# Editing an antibody Fv against ribosome-binding factor A

The binder covered a patch of ribosome-binding factor A, a protein from the Bacteroidota/Chlorobiota group, formed by a helix near the N-terminus, a later helix and the loop that follows it. The first helix presented arginines beside small hydrophobic side chains, and the second presented glutamates beside a tyrosine and a serine. The loop offered an asparagine, a leucine and a lysine in a row.

Target: MSIRTERVASLIREELGTMLSREFSGSMEFGFTTVTETRVTPDLRTARVFVSIMGSAAKVEKTMAQIEKKKAYYRSELAERINLKFAPAIEFRLDKSLDNAMHIEELIKQIHKDDPKQPKDE

Starting Fv: VH: QVQLVESGGGVVQPGRSLRLSCAASGFDIELNKMHWVRQAPGKGLEWVAVIWAIDGDKSYIESVKGRFTISRDNSKNTLYLQMNSLRVEDTAVYYCALLLQYSPRAIANWGQGTLVTVSS VL: DVVMTQSPLSLAVTLGQPASISCRSTQSLRDEFGRTYLNWFQQRPGQSPRRLIYKASNRDSGVPDRFSGSESGTDFTLKISRVEAEDVGLYYCMQGLQIPFTFGQGTKVEIK

This is the structural model for those sequences.
Amino acid sequence: MSIRTERVASLIREELGTMLSREFSGSMEFGFTTVTETRVTPDLRTARVFVSIMGSAAKVEKTMAQIEKKKAYYRSELAERINLKFAPAIEFRLDKSLDNAMHIEELIKQIHKDDPKQPKDE
Amino acid sequence: QVQLVESGGGVVQPGRSLRLSCAASGFDIELNKMHWVRQAPGKGLEWVAVIWAIDGDKSYIESVKGRFTISRDNSKNTLYLQMNSLRVEDTAVYYCALLLQYSPRAIANWGQGTLVTVSS
Amino acid sequence: DVVMTQSPLSLAVTLGQPASISCRSTQSLRDEFGRTYLNWFQQRPGQSPRRLIYKASNRDSGVPDRFSGSESGTDFTLKISRVEAEDVGLYYCMQGLQIPFTFGQGTKVEIK
């Protein structure tokens, strides 16, 4: 990404992150949602927005459906918040980083793994 | 703190050109849409032009299209209005303005204005 | 173009009494999501404009709570609950939905 598209991506991540976290904060029906990554095409026409959603598989699915249902609203709100004449079209993607965070936590356990028991064969 | 300071106004004959400047501080002009608004002596406010954030898309009132150009220099954090082929009816105080409507607080700031007088 | 019409164009008010300024647009100022693009500005004598209200009813930072805005369809109202000497000046509504953005003609508020 160029410096310009990285700046736009950062703004989108911040503003959409705020919108989504506030909308689903404290919800019994939907999962808590954060924006983890945003990529913007060089022509600024499309933004791919990765979201992380807390909850059961059913809650995640329901939350993603709600986000998609409101896609036009989020695009319009984003344009106003970042002062663009036209916001990029938004493609929401589910981010599996929570699964990767669990894998990273497992790797951290392995790094601190020095088994209290002496390994028998080195 | 947001501050806007216009300069470049003066008295010119019809058909001549002027360039107005608006020095901005307290915010990044590239990340915010900026407006020019004018007020003829004894008259109301009239929106003139906007430059949008990032890509610098531009929009104008019809009466100035082809004659006026809004622009910015991001390295100087300065907004410009190039006014060509000036007419008597362009006589006004010109304001630059930041007019934001979203979080955490809406921010609206105007400069002090700079007077452009077009007369023979 | 969206035409904004203010009423009255001049208003003389006794100190401490309420004042009300109307603004009407020729078109809806609501987008498809229900957000209303109507601003109110104050211009004291010899000064630059100052925004009072954005999105029809939200006060800007530092604006006294005696100022309030409301909407009904294409009709908009700015109210001053108790007029003070510092409220003398010109008041403008402005629509920010469609290019070109447009102002009302202005309303002059004076103390009688």

Nothing was measured in a lab: the structures were computed, and each effect was judged from the predicted interface. Each variant was made from the best design so far, called the baseline, and compared with it. Binder residues carry the label VH or VL, and unlabelled residues belong to the target. Numbering runs sequentially along each chain and follows no antibody scheme.

## 1. VH K33→N

VH K33, in CDR-H1, lay against N83 in the target's loop. The edit exchanged its long, positively charged side chain for a short, neutral amide.

In summary, VH K33→N was a large predicted setback, and the baseline stayed as it was. The variant could not be placed reliably on the target, so there were no new contacts to read. Two amides can hydrogen-bond to each other, but asparagine may have lacked the reach or the charge that suited lysine to this spot.

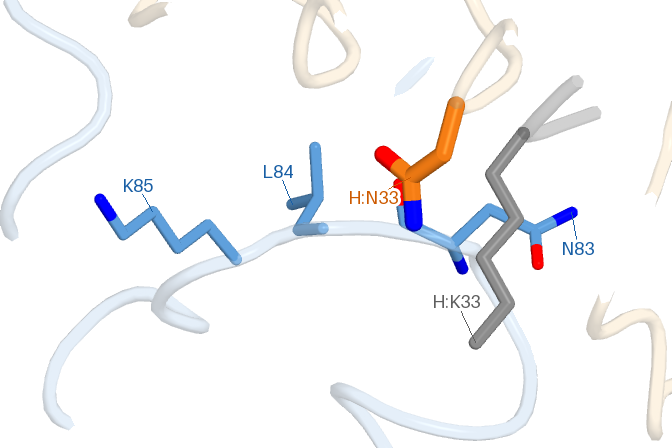
VH K33→N near target N83, L84 and K85, with the old side chain in gray, the new one in orange and the target's residues in blue. The close-ups each come from a single predicted structure, whose polar contacts are dashed; the description keeps to bonds found in a majority of the models.

## 2. VH A53→N

VH A53, in CDR-H2, rested on target N83, and the two residues shared a backbone-to-backbone hydrogen bond. Asparagine brought more bulk and a polar end.

After VH A53→N, the predicted affinity was much lower, and the edit was dropped. No dependable binding arrangement emerged. A hydrogen bond between backbones requires the chains to approach closely, and alanine's methyl group probably allowed an approach that the larger side chain obstructed.

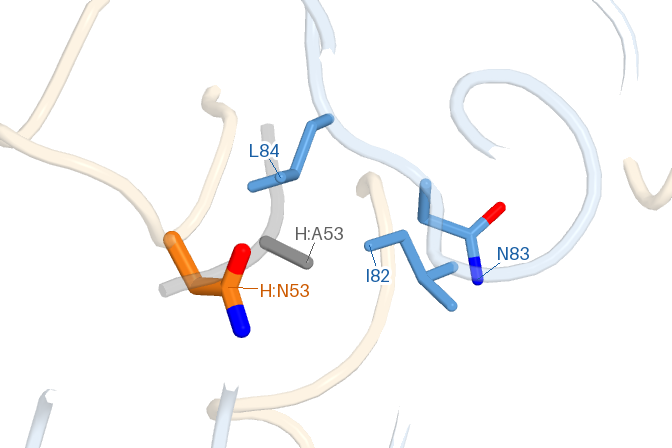
VH A53→N near target I82, N83 and L84, with the variant superimposed on the earlier design's pose.

## 3. VH L31→I, VH I54→L, VH Y102→L and VL R35→L

VH L31, in CDR-H1, leaned on R7 and made a backbone hydrogen bond to N83. VH I54, in CDR-H2, sat against R4, V8 and L84, with a backbone hydrogen bond to R4. VH Y102, in CDR-H3, lay across E80 and R81. VL R35, in CDR-L1, hydrogen-bonded to S76 and formed salt bridges with E77 and E80.

It would seem that these edits together left the computed affinity far lower, and none was kept. The position of the Fv on the target became uncertain. Leucine at VL 35 could not pair with the glutamates, which made it a plausible culprit. However, the other edits moved branch points or removed an aromatic ring, and their effects could not be separated.

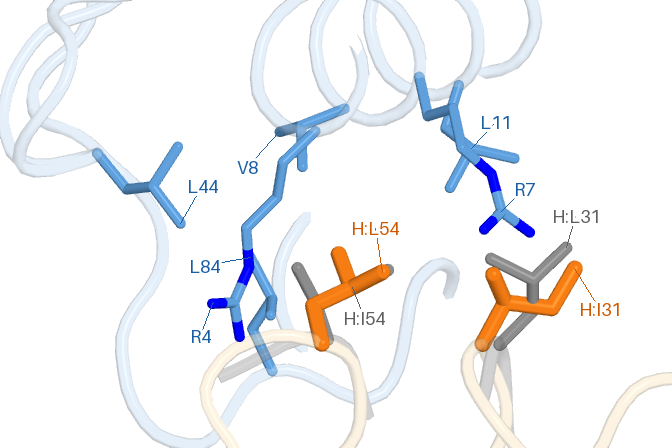
VH I54→L and VH L31→I near target R4, R7, V8, L11, L44 and L84, with the variant superimposed on the earlier design's pose.

## 4. VL F33→L

VL F33, in CDR-L1, covered A72, Y73 and S76 on the target's later helix. Leucine kept the position hydrophobic with a smaller, non-aromatic side chain.

Regarding the target, the VL F33→L variant was predicted to be a much worse binder than the baseline and was set aside. Its modelled complex was too uncertain to interpret. Hydrophobicity alone was apparently not enough, perhaps because a broad, flat ring fitted the surface beside Y73 better than a branched chain could.

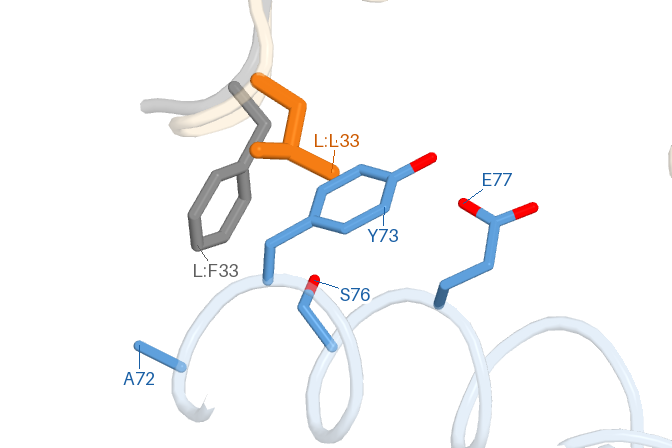
VL F33→L near target A72, Y73, S76 and E77, with the variant superimposed on the earlier design's pose.

## 5. VH D28→E, VH W52→Q, VH L100→S and VH Y102→H

VH D28, in CDR-H1, formed a salt bridge with R7, and VH W52, in CDR-H2, lay over L84 and K85. In CDR-H3, VH L100 only grazed N83, while VH Y102 rested on E80 and R81.

Taken together, the four edits were a large setback in the prediction, and the baseline was retained. No trustworthy pose was found. The edit at VH 28 preserved the charge, whereas the other three put smaller, more polar side chains in place of large or hydrophobic ones. Lost packing was a reasonable explanation, though it could not be pinned on any one edit.

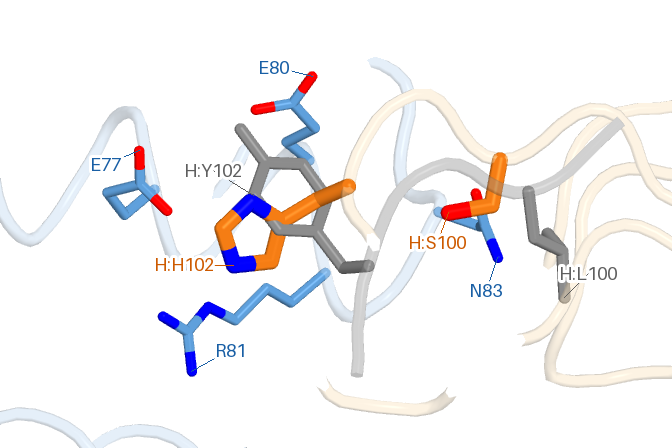
VH Y102→H and VH L100→S near target E77, E80, R81 and N83.

## 6. VL R35→N

This variant changed only VL R35, the partner of S76, E77 and E80. Asparagine could still donate hydrogen bonds, but it was shorter and uncharged.

After VL R35→N, the expected affinity fell sharply, so the arginine stayed. The variant had no well-defined placement on the target. E77 and E80 sat about one helical turn apart and formed an acidic patch, which likely needed a positive charge on a side chain long enough to reach both.

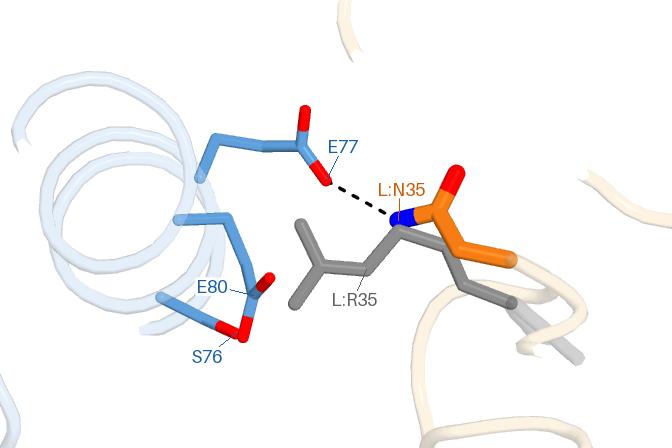
VL R35→N near target S76, E77 and E80.

## 7. VH D57→I

VH D57, in CDR-H2, touched K85 without forming a salt bridge, despite their opposite charges. Isoleucine replaced the acid with a branched hydrocarbon.

It would seem that VH D57→I left the predicted affinity higher, and this variant became the baseline. VH I57 kept the contact with K85 and also reached F86. A lysine has a long nonpolar stem below its charged tip, and that stem, together with the phenylalanine, probably made a better seat for a hydrophobic side chain than for a carboxylate.

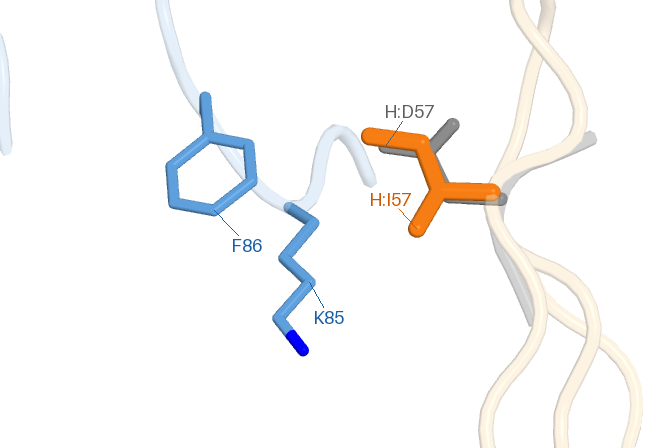
VH D57→I near target K85 and F86.

## 8. VL R35→K

In the new baseline, VL R35 touched and hydrogen-bonded to S76 and still paired with E77 and E80. Lysine offered the same charge on a slimmer tip.

Regarding the target, the VL R35→K variant was modelled as about as good a binder as the baseline, which therefore stood. VL K35 kept the hydrogen bond and the salt bridges, though it no longer packed against S76. Set beside the asparagine and leucine variants, this suggested that a long, positive side chain mattered more than arginine's particular shape.

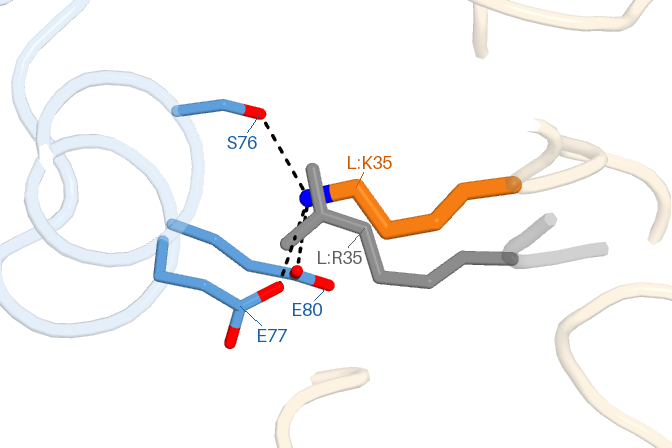
VL R35→K near target S76, E77 and E80.

## 9. VH W52→D

The indole ring of VH W52 covered L84 and K85. Aspartate removed the ring and put a negative charge near the target's lysine.

In summary, VH W52→D was a severe computed setback and was discarded. The Fv could not be positioned with confidence. Any attraction to K85 apparently failed to make up for the lost nonpolar surface. The result agreed with variant 5, which had glutamine here among other edits, and suggested that this stretch of the loop favored a large hydrophobic cover.

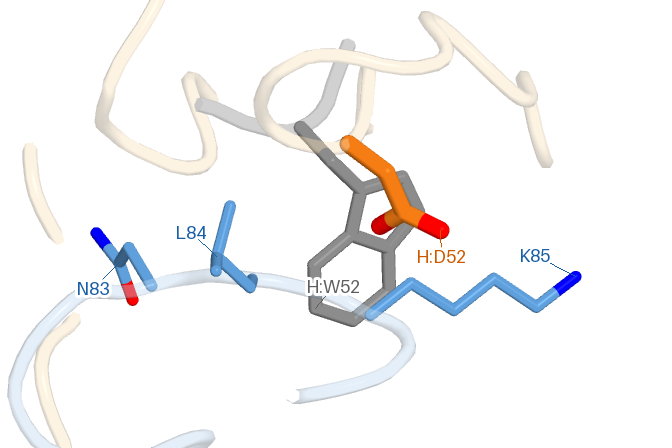
VH W52→D near target N83, L84 and K85.

## 10. VH K33→G

This edit removed the VH K33 side chain, which had rested on N83, altogether.

After VH K33→G, the predicted affinity was lower, and the lysine was kept. VH G33 made a backbone hydrogen bond to N83, and contacts shifted elsewhere. VH E30 gained a salt bridge with R4, VH L31 reached L11, and VL Y37 hydrogen-bonded to E80. Meanwhile, VH L31 lost its backbone hydrogen bond to N83, VH I54 stopped packing against R4, and VH Y102 lost touch with R81. The lysine may have helped set how the Fv sat on the target, and the new contacts apparently did not make up for its absence.

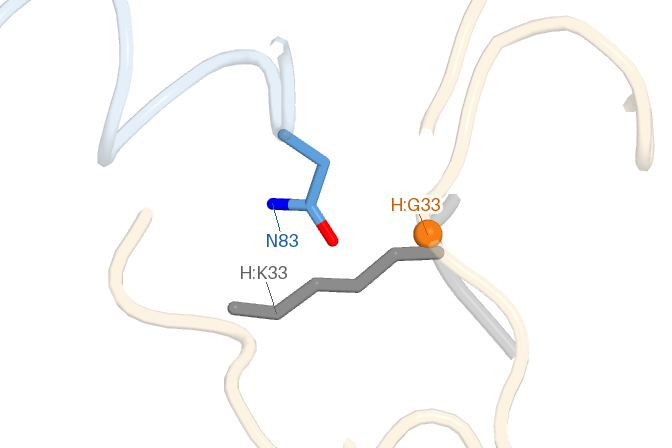
VH K33→G near target N83.

## 11. VH A53→N

The edit from variant 2 was made again, now alongside VH I57. VH A53 still lay against N83 and shared a backbone hydrogen bond with it.

It would seem that VH A53→N again left the modelled affinity much lower, and the baseline did not change. As before, no reliable pose resulted. The added packing at VH 57 did not rescue the edit, which supported the idea that there was little room at VH 53.

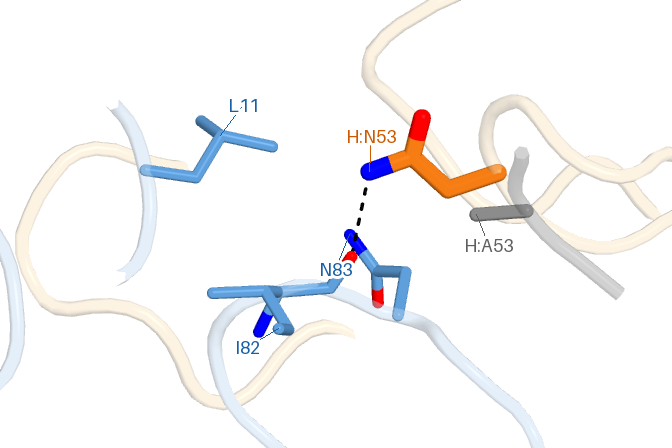
VH A53→N near target L11, I82 and N83.

## 12. VH I54→F

VH I54 sat where the target's first helix met the loop, touching R4, V8 and L84 and making a backbone hydrogen bond to R4. Phenylalanine was larger and aromatic.

Regarding the target, the VH I54→F variant was predicted to be a better binder and became the baseline. VH F54 touched the same residues and extended to L11, although the hydrogen bond to R4 disappeared. Elsewhere, VL Y37 gained a hydrogen bond to E80. The ring likely filled the hydrophobic patch more completely than isoleucine had. Leucine, which added no bulk, had been tried here only among the other edits of variant 3.

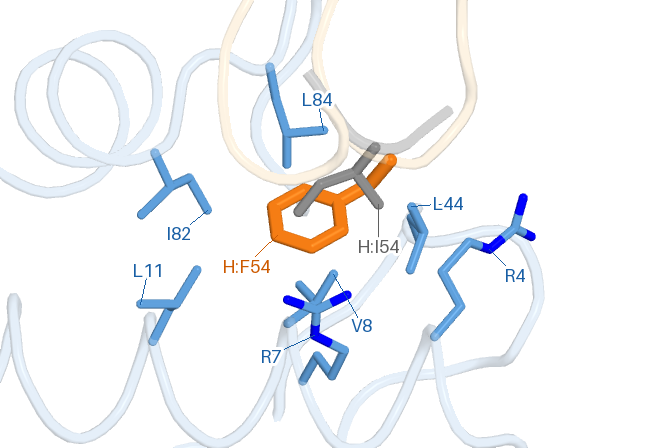
VH I54→F near target R4, R7, V8, L11, L44, I82 and L84.

## 13. VH K33→Y

VH K33, still in contact with N83, was exchanged for a bulky, uncharged tyrosine.

In summary, VH K33→Y was a large predicted setback and was not carried forward. VH Y33 also packed against N83, so the contacts did not explain the drop. Asparagine, glycine and tyrosine had all fared worse than lysine despite their very different sizes. That pointed to its charge or its long, flexible shape, without distinguishing between them.

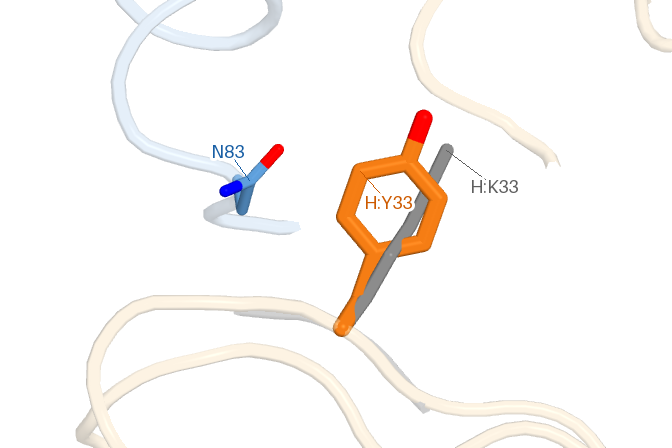
VH K33→Y near target N83.

## 14. VH N32→Q, VH I107→V, VL R35→K and VL K55→P

VH N32, in CDR-H1, hydrogen-bonded to N83 in this baseline, while VH I107, in CDR-H3, had no lasting contact with the target. VL R35 engaged S76, E77 and E80, and VL K55, in CDR-L2, formed its own salt bridge with E80.

After these four edits, the computed affinity was higher, and all were carried into a new baseline. VH Q32 kept the hydrogen bond to N83, and VH V107 remained out of steady contact. VL K35 held its salt bridges but lost the hydrogen bond to S76. VL P55 gave up the contact with E80, which now hydrogen-bonded to the framework residue VL Y54 instead of VL Y37.

The contacts offered no clear reason for the gain, and no single edit could be credited. VL R35→K had been neutral alone on an earlier baseline. The salt bridge from VL 55 appeared dispensable, at least in this combination.

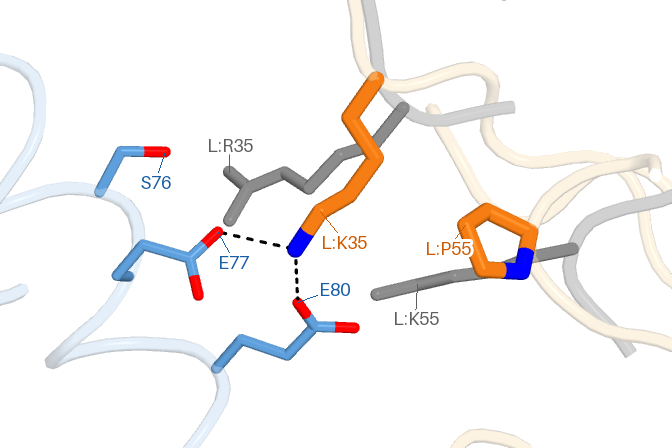
VL R35→K and VL K55→P near target S76, E77 and E80.

## 15. VH R105→Y

In the baseline, VH R105 reached from CDR-H3 to form a salt bridge with E15 on the target's first helix. Tyrosine kept a large side chain there but removed the charge.

It would seem that VH R105→Y left the expected affinity far lower, and the arginine was retained. VH Y105 made no persistent contact with the target. The likeliest reason was that the salt bridge had been lost with nothing to replace it.

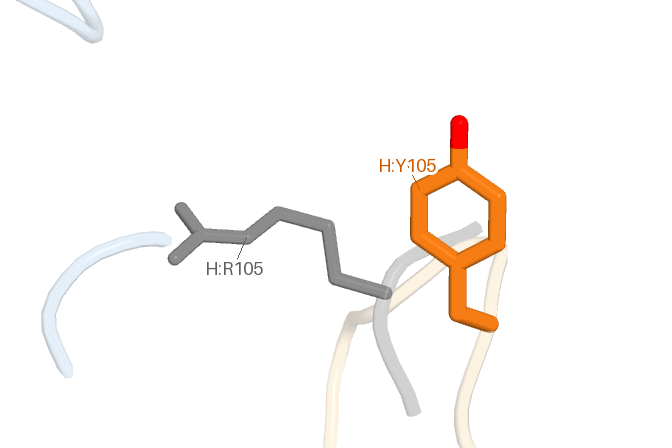
VH R105→Y, with the old binder superimposed on the new pose and no target residue close enough to be drawn.

## The final design

Variant 14 was the best overall, with a confidently modelled interface and far better predicted binding than the starting Fv. It carried VH N32→Q, VH I54→F, VH D57→I, VH I107→V, VL R35→K and VL K55→P.

Final Fv: VH: QVQLVESGGGVVQPGRSLRLSCAASGFDIELQKMHWVRQAPGKGLEWVAVIWAFDGIKSYIESVKGRFTISRDNSKNTLYLQMNSLRVEDTAVYYCALLLQYSPRAVANWGQGTLVTVSS VL: DVVMTQSPLSLAVTLGQPASISCRSTQSLRDEFGKTYLNWFQQRPGQSPRRLIYPASNRDSGVPDRFSGSESGTDFTLKISRVEAEDVGLYYCMQGLQIPFTFGQGTKVEIK

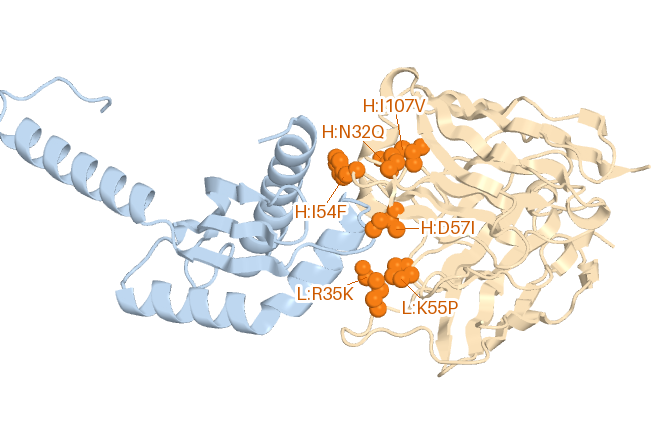
The whole final complex, with the target in pale blue, the binder in pale orange and the side chains that differ from the start as orange spheres.

## What the predictions favored on this target

The predictions favored hydrophobic coverage of the target's loop and the neighboring helix face. That meant tryptophan at VH 52 over L84 and K85, phenylalanine at VH 54 against V8, L11 and L84, and isoleucine at VH 57 beside K85 and F86. On the later helix, phenylalanine at VL 33 was preferred to leucine against A72, Y73 and S76.

Around target N83, they favored a close fit, with a small alanine at VH 53 next to the backbone hydrogen bond and lysine at VH 33. Either asparagine or glutamine at VH 32 could hydrogen-bond to N83.

The target's acidic residues called for long, positive side chains: lysine or arginine at VL 35 for E77 and E80, and arginine at VH 105 for E15. The final model also paired VH D28 and VH E30 with R7, and placed VH L31 against R7 and VH Y102 against E80 and R81, although none of these positions was tested alone.

The edits to avoid, according to the predictions, were those that shrank the aromatic side chains at VH 52 or VL 33, crowded VH 53, replaced the lysine at VH 33, or removed the charge at VL 35 or VH 105. An acid was not favored merely for being near K85, where nonpolar packing did better at both VH 52 and VH 57.